# Fitting a helical minibinder to GreA

A glutamate on one helix of the target meets five side chains of the starting binder: two arginines pair with its charge, while two leucines and a phenylalanine lie against it. The target is the transcription elongation factor GreA from Mycoplasmatota, and beside this glutamate runs a strip of alanines, valines and leucines edged with charged residues.

Target sequence: MSKIQDKIYLAQETLDKYKAEYHELVNVKRKEVQQALKEARAQGDLSENAEYDAARDLQGVVEGRILELEAIIEKAEVISTNEARTSTKIGVGSTVKYEKIDSGEIKTVTIMGIHDSDPLNGKISNVSALALALSDGKIGQIVEVDAASKYSIKILDVEYK

Starting binder: SRDERRARLRNFLMRIAREFIAIADARPQTPGVQEFKRELEEVYRKFERRQRRARRRQRARRRSGGGPSQ

Structure prediction before any mutation:
């Protein structure tokens, strides 16, 4: 078996939205585009048929998105936030409080999958330099964030909300 | 008619493309979503350009006396 699957971490709400989008594409939009292709072909001369060309382009876009959603849904792992209060492990779903060593600034972030990343609201991707550094450390530990400009942080607290 | 069916098809395809662009705009801007949006925008632009050219050609024929060829 050569299947080393990369998990795609999703909030439950996001997975539900992707499943709904997938069903809409497969059951409605794919069929609408297929009918448009059929009607465009019936209009004749395909070499100068802009409607046919546009329908073909749109079909490619729809089918590509369907394939992308299938892969996302197949690999999906729902992020659990019901971890016990005593958990100190840092990973996807955790909220981490840390101090930037250079400035003393204290920040709080929640580690999510890339599809739920929202840095302006404190949700960082689990593959970001900050999340990777946090995941390698423990409460009380100083770790280095391997960003474009490297910096050190001290991990202060971890919780799962 | 054929012209009416073609016009309905154009309007339908343009509406679908606009709907997908709006959906993509409402999502996190991952590389996959950005590519999806770019492809849809190109479909929309191609169609819009062709509609404008067709309307210009139609108006030009009407101004020049646009009668049917004998």
């Amino acid at each position: 078996m050569s299947k080393i699957q990369d998990k795609i971490y999703l909030a439950q709400e996001t997975l539900d939205k992707y499943k709904a989008e997938y069903h809409e594409l497969v059951n409605v939009k794919r069929k609408e585009v297929q009918q448009a292709l059929k009607e465009a072909r019936a209009q004749g001369d395909l070499s100068e048929n802009a409607e046919y060309d546009a329908a073909r382009d749109l079909q490619g876009v729809v089918e590509g998105r369907i394939l992308e959603l299938e892969a996302i849904i197949e690999k999906a792992e729902v992020i659990s936030t019901n971890e016990a209060r005593t958990s100190t492990k840092i990973g996807v779903g955790s909220t981490v409080k840390y101090e930037k060593i250079d400035s003393g600034e204290i920040k709080t972030v929640t580690i999510m999958g890339i599809h739920d990343s929202d840095p302006l609201n404190g949700k960082i991707s689990n593959v970001s330099a900050l999340a990777l550094a946090l995941s390698d450390g423990k409460i009380g530990q100083i770790v280095e964030v391997d960003a474009a400009s490297k910096y050190s942080i001290k991990i202060l607290d971890v919780e799962y909300k | 008619s054929r012209d009416e069916r073609r016009a309905r098809l154009r309007n339908f395809l343009m509406r679908i493309a606009r709907e997908f662009i709006a959906i993509a705009d409402a999502r996190p801007q991952t590389p996959g979503v950005q590519e999806f949006k770019r492809e849809l925008e190109e479909v929309y632009r191609k169609f819009e350009r062709r509609q404008r050219r067709a309307r210009r050609r139609q108006r030009a024929r009407r101004r020049s006396g646009g009668g049917p060829s004998q």

The 70-residue binder covers the strip with two helices joined by a loop, and the glutamate is target Glu51. All structures and shifts in binding described here come from computation, not experiment. Each variant is built on and compared with the template, the best design so far. Swaps always refer to the binder, and target residues are identified as such.

## The helices around the glutamate

Arg2→Pro/Leu9→Met/Phe12→Met is expected to leave affinity about the same. Pro2 gives up a hydrogen bond to the backbone of target Gln43, Met9 keeps only target Ala36, and Met12 only target Glu32. New contacts farther along the first helix may compensate. The starting design remains the template.

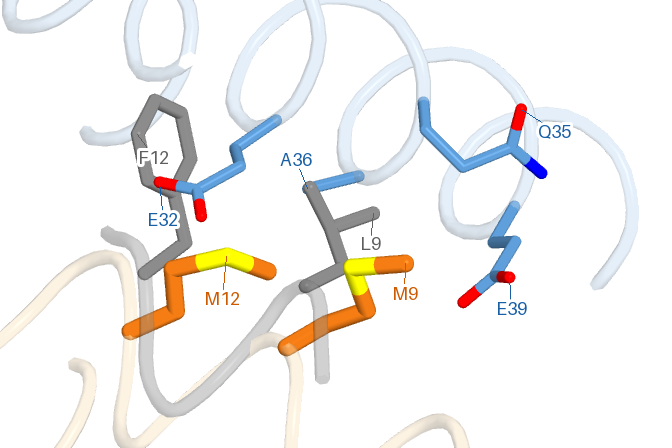
Leu9→Met/Phe12→Met near target Glu32, Ala36 and Glu39, with the old binder laid onto the new pose, old side chains in gray, new ones in orange and target residues in blue. The close-ups each come from a single predicted structure, whose polar contacts are dashed; the description keeps to bonds found in a majority of the models.

Leu9→His/Arg10→Lys/Val43→Leu brings a predicted loss. In the template, Leu9 covers target Ala36 and Ala40, Arg10 forms a salt bridge with target Glu51, and Val43 touches target Asp57. Polar histidine may suit the alanines poorly, but the variant cannot be placed reliably and no swap can be singled out.

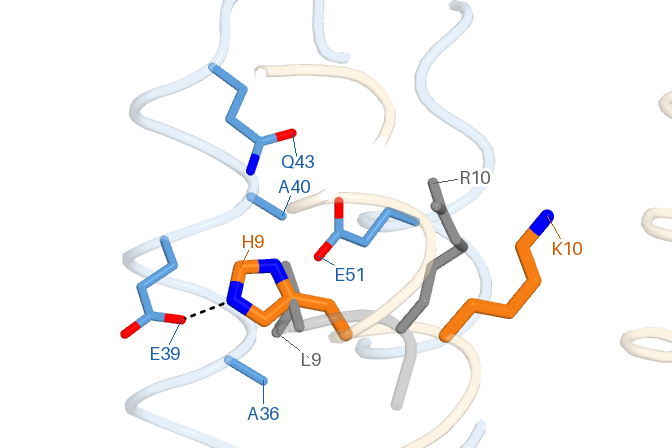
Leu9→His/Arg10→Lys beside target Ala36, Ala40 and Glu51.

With Phe47→Leu, the modelled interaction gets much stronger. On the second helix, phenylalanine spans target Ala50, Glu51 and Ala54, whereas leucine rests on Ala54 alone. Meanwhile binder Leu13 and Val43 reach target Leu58, and Pro28 meets target His115. A smaller side chain probably lets the helices settle better against this surface. This variant becomes the template.

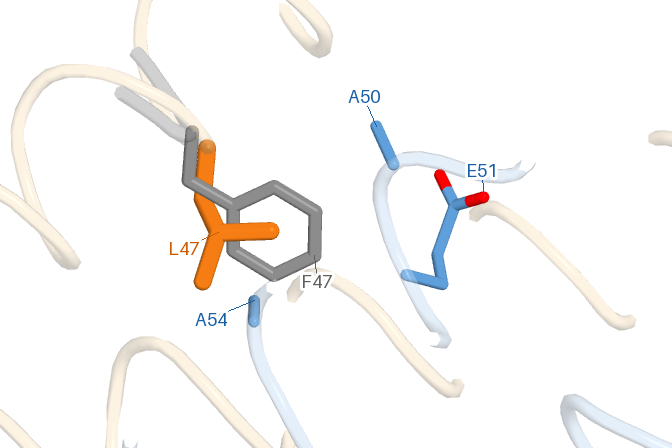
Phe47→Leu against target Ala50, Glu51 and Ala54.

Arg10→Lys is expected to reduce affinity. Lysine keeps the positive charge but only grazes target Glu51, losing the salt bridge. On the second helix, Val43 parts from target Leu58 and Lys46 from target Asp57. Even a conservative swap can apparently disturb distant contacts, and Arg10 stays.

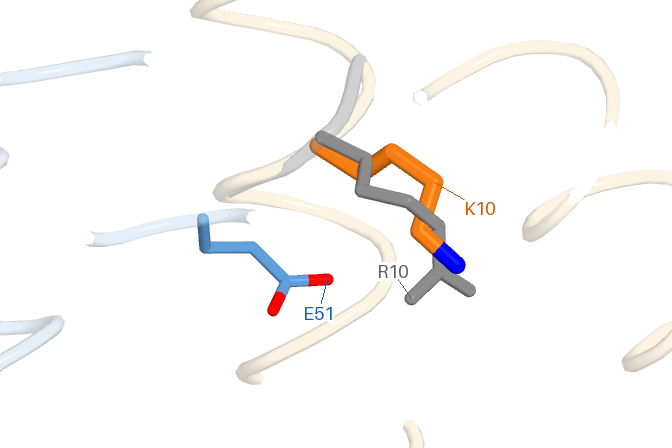
Arg10→Lys next to target Glu51.

Lys46→Leu/Leu47→Phe gives a large predicted loss. It removes the charge that pairs with target Asp57 and returns the bulky ring to the spot facing target Ala54. No dependable pose emerges, but the earlier single swap at position 47 suggests that phenylalanine accounts for at least part of the cost.

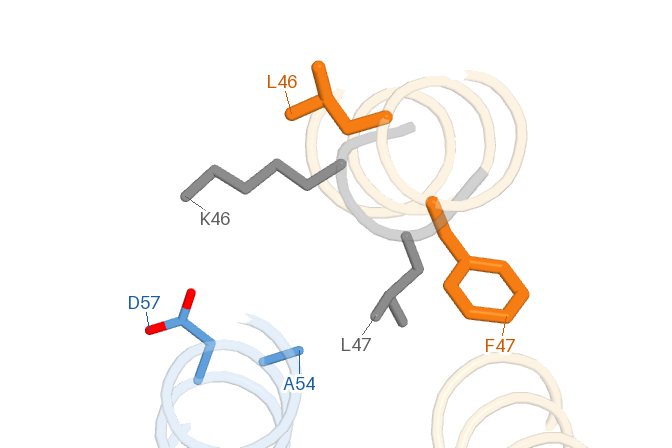
Lys46→Leu/Leu47→Phe near target Ala54 and Asp57, with the variant laid onto the earlier design's pose.

## The inner face of the first helix

Leu9→Ile/Leu13→Arg/Phe20→Trp is expected to hurt badly. The template's Leu13 lies against target Glu51, Ala55 and Leu58, a largely nonpolar spot where arginine could be hard to accommodate. Isoleucine also changes the shape facing the target's alanines, and tryptophan adds bulk near target Leu25 and Val62. With the pose uncertain, any of these could contribute.

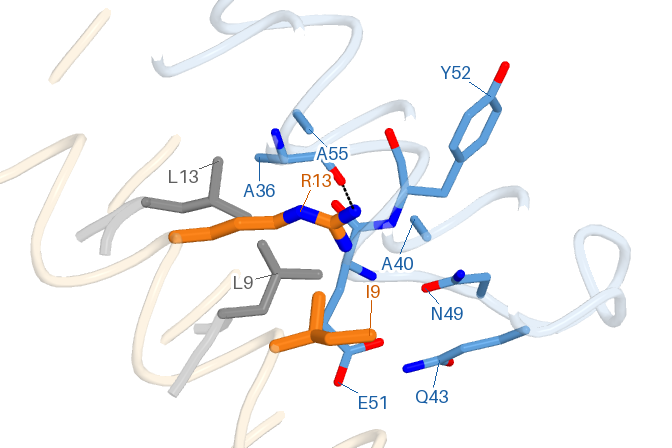
Leu9→Ile/Leu13→Arg among target Ala36, Ala40, Glu51 and Ala55.

The modelled interaction for Arg5→Thr/Leu9→Met/Arg10→Asn is far weaker, and its geometry is unclear. Arg5 only brushes target Gln43 in the template, while Leu9 and Arg10 both engage target Glu51. Altering those two neighbours together may be the problem, though their effects cannot be separated here.

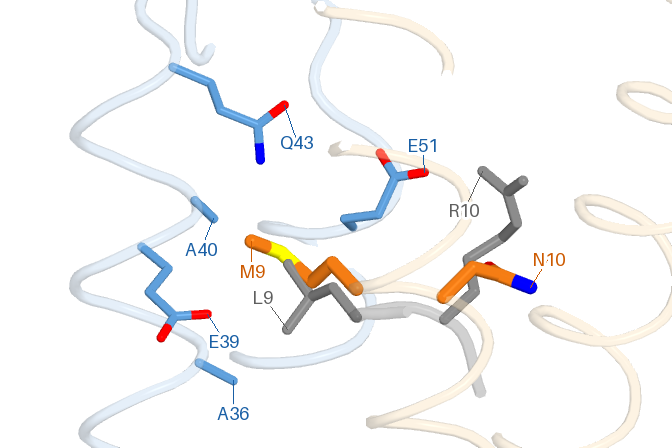
Leu9→Met/Arg10→Asn near target Ala36, Ala40 and Glu51.

Arg10→Ser makes little predicted difference. Serine still touches target Glu51 but cannot form a salt bridge, and binder Arg50 now supplies one from the second helix. That replacement may explain why serine is tolerated where lysine is not. The template keeps Arg10.

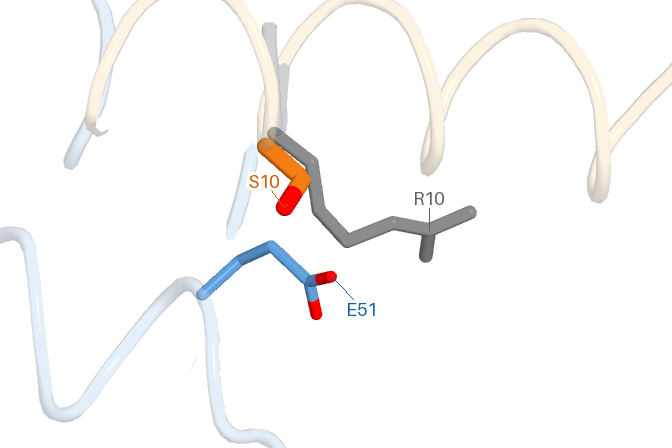
Arg10→Ser beside target Glu51.

Arg10→Trp/Leu13→Lys is expected to reduce affinity sharply. A large ring replaces a charged partner of target Glu51, and a charge replaces the leucine against target Ala55 and Leu58. Both are plausible mismatches, although there is no trustworthy pose to confirm either.

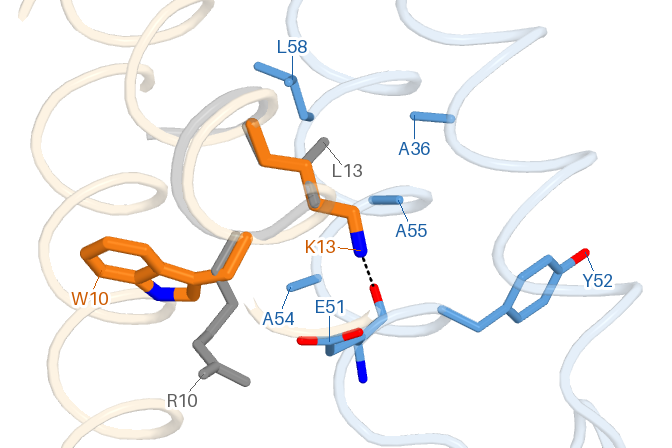
Arg10→Trp/Leu13→Lys around target Glu51, Ala55 and Leu58.

For Leu13→Arg/Arg27→Ala, the predicted loss is large and the binder's placement unresolved. Alanine removes the loop's salt bridge with target Glu68, but also a like-charge encounter with target Arg65. Suspicion falls on position 13, since each variant carrying a charge there fares poorly, though always alongside other swaps.

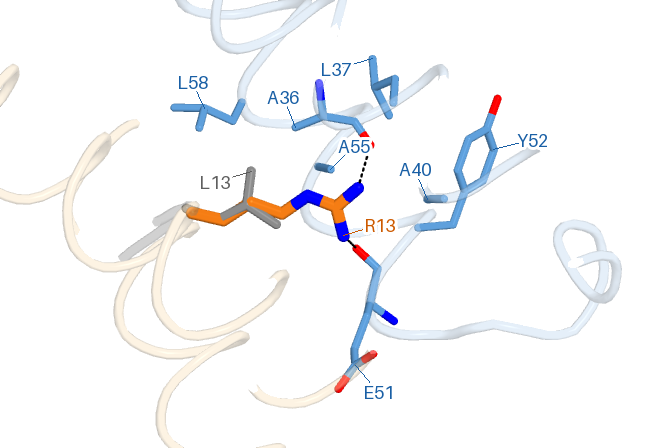
Leu13→Arg among target Ala36, Glu51, Ala55 and Leu58.

Leu13→Tyr alone makes the modelled interaction much weaker. This isolates the position, even though the new contacts cannot be assigned reliably. The space by target Ala55 and Leu58 seems to suit a compact aliphatic side chain better than a hydroxyl-bearing ring. Leu13 stays.

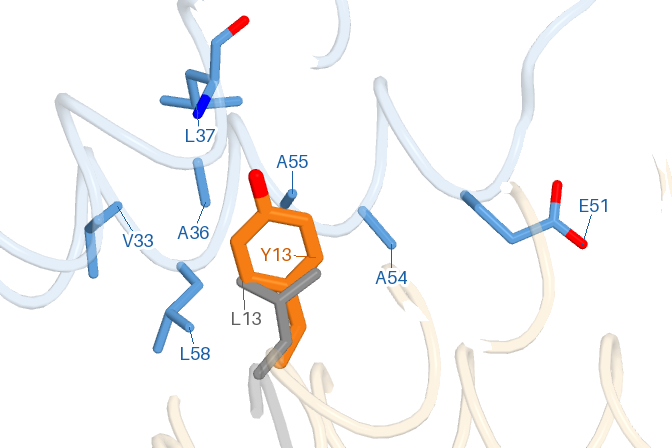
Leu13→Tyr near target Val33, Ala36, Ala55 and Leu58.

## The loop and its flanking helices

Phe20→Leu/Arg27→Gly is expected to enhance affinity greatly. Leucine keeps the contacts with target Lys29 and Val62 while releasing target Leu25. Glycine makes no lasting contact, so the salt bridge with target Glu68 goes, along with the positive charge beside target Arg65. Binder Pro28 shifts from target His115 to Tyr18, and binder Glu39 reaches target Val61. Less bulk, less repulsion or both may be responsible, and both swaps enter the template.

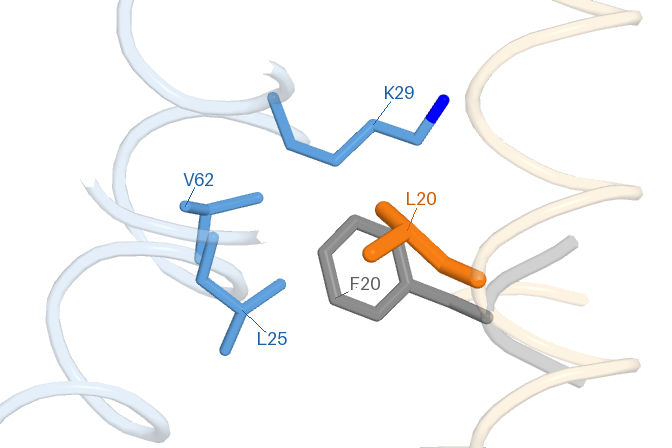
Phe20→Leu against target Leu25, Lys29 and Val62.

Gly27→Thr leaves predicted affinity essentially level. Threonine touches target Glu21, while binder Ile16 loses target Val33, perhaps an even trade. The template retains glycine.

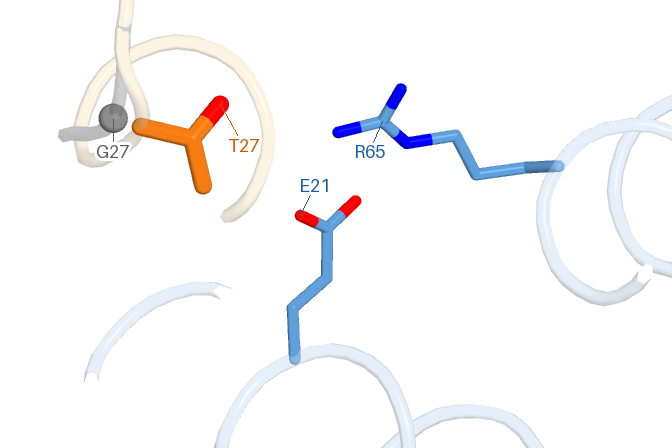
Gly27→Thr near target Glu21 and Arg65.

Gly27→Thr/Phe36→Met/Val43→Ile yields a predicted gain. Here Thr27 hydrogen-bonds to target Glu21 and Arg65, as a neutral hydroxyl can do with partners of either charge. Met36 preserves the ring's contacts with target Val61 and Arg65, and the larger Ile43 adds target Asp57 while keeping Leu58. Since threonine alone changes little, the benefit probably needs at least one of the second-helix swaps. All three are carried forward.

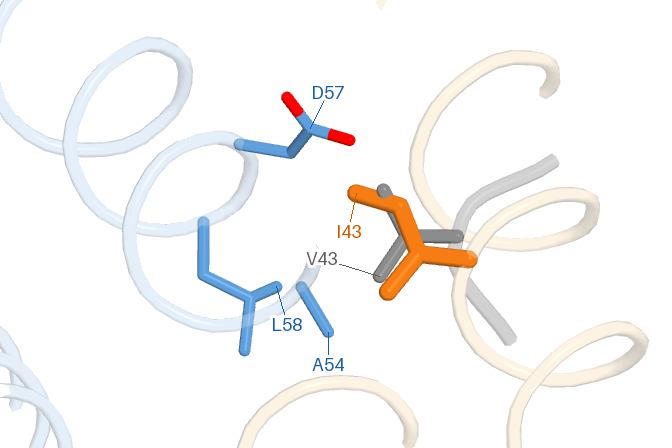
Val43→Ile beside target Ala54, Asp57 and Leu58.

## Along the first helix and its charged rim

Glu19→Gln is expected neither to help nor to hurt. A salt bridge with target Lys29 becomes a hydrogen bond, and a negative charge near target Glu32 disappears. The lost attraction and relieved repulsion may cancel, and Glu19 stays.

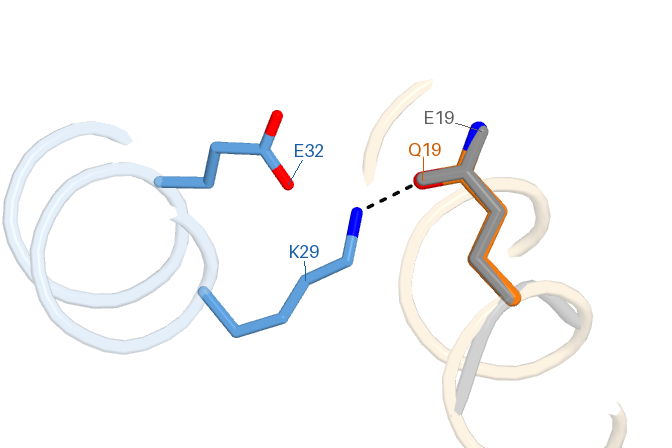
Glu19→Gln near target Lys29 and Glu32.

With Arg6→Thr/Leu40→Ile, the modelled interaction holds steady. Threonine still hydrogen-bonds to target Gln43 and touches target Glu51, though without the salt bridge. Isoleucine meets target Val61 as leucine does. Enough of the original roles seems to survive, but neither swap is kept.

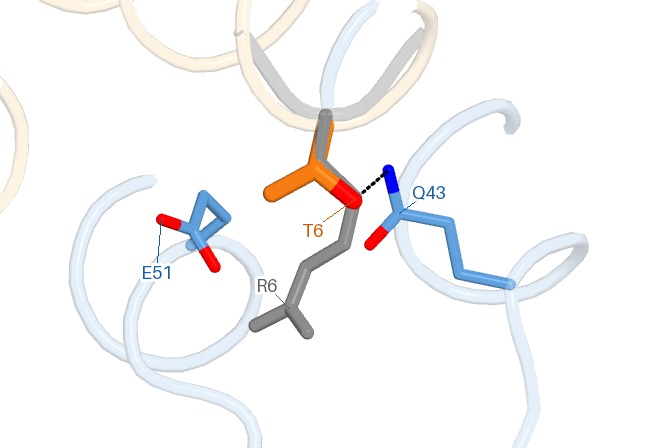
Arg6→Thr beside target Gln43 and Glu51.

Arg10→His produces no clear predicted change. Histidine offers target Glu51 a hydrogen bond in place of the salt bridge, apparently an adequate substitute, while binder Leu13 exchanges target Leu58 for Ala54. The template is unchanged.

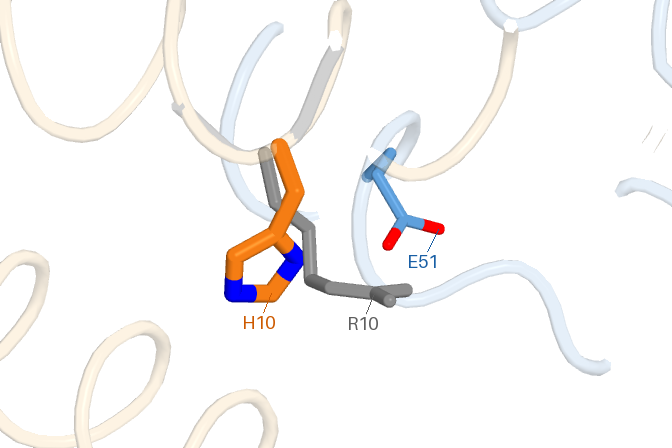
Arg10→His next to target Glu51.

Arg6→Phe/Leu13→Pro is expected to hurt. Phenylalanine cannot reproduce arginine's polar bonds to target Gln43 and Glu51, and finds no stable partner. Proline keeps target Glu51 but loses target Ala36, Ala55 and Leu58, while binder Leu9 and Arg10 also shed contacts. Lacking a backbone amide hydrogen, proline may distort the helix as well. Neither swap is adopted.

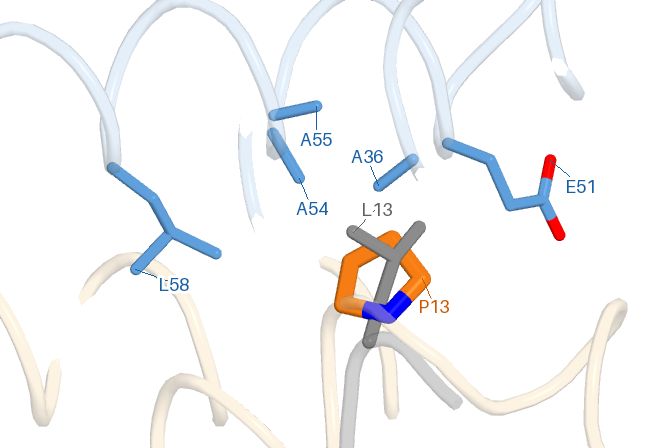
Leu13→Pro among target Ala36, Glu51, Ala55 and Leu58.

## The whole interface

The best design of the series carries Phe20→Leu/Arg27→Thr/Phe36→Met/Val43→Ile/Phe47→Leu. Its interface is modelled with confidence, and its predicted binding is far stronger than that of the start.

Final sequence: SRDERRARLRNFLMRIARELIAIADATPQTPGVQEMKRELEEIYRKLERRQRRARRRQRARRRSGGGPSQ

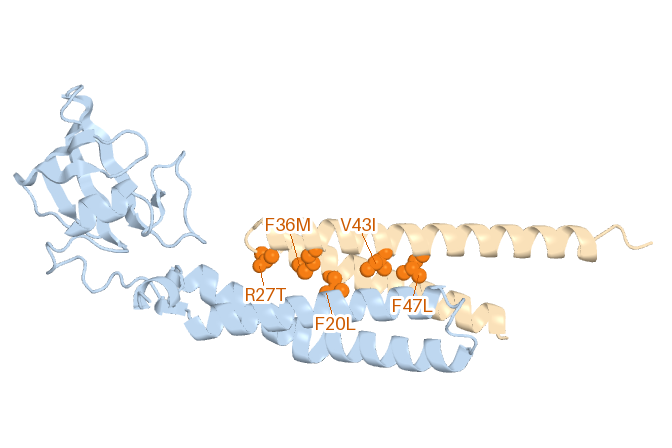
The final complex, with the target in pale blue, the binder in pale orange and side chains that differ from the start as orange spheres.

The predictions favor medium-sized nonpolar side chains along GreA's strip. The clearest cases are binder Leu13, against target Ala55 and Leu58, and Leu47, against target Ala54. Binder Leu9, Phe12, Ile16 and Leu40 extend this surface, as do Leu20, Met36 and Ile43, whose support comes only from combined swaps.

At the rim, they favor polar partners for target Gln43, Glu51 and Lys29, supplied by binder positions 6, 10 and 19. A hydrogen bond can often stand in for a salt bridge there, and charge alone is no guarantee, as lysine at position 10 shows. In the loop, a small neutral residue at position 27 appears to suit the neighbourhood of target Arg65.

The same predictions argue against phenylalanine at binder position 47 and tyrosine at position 13. Combined swaps also warn against a positive charge or a proline at position 13, where leucine is the favored choice.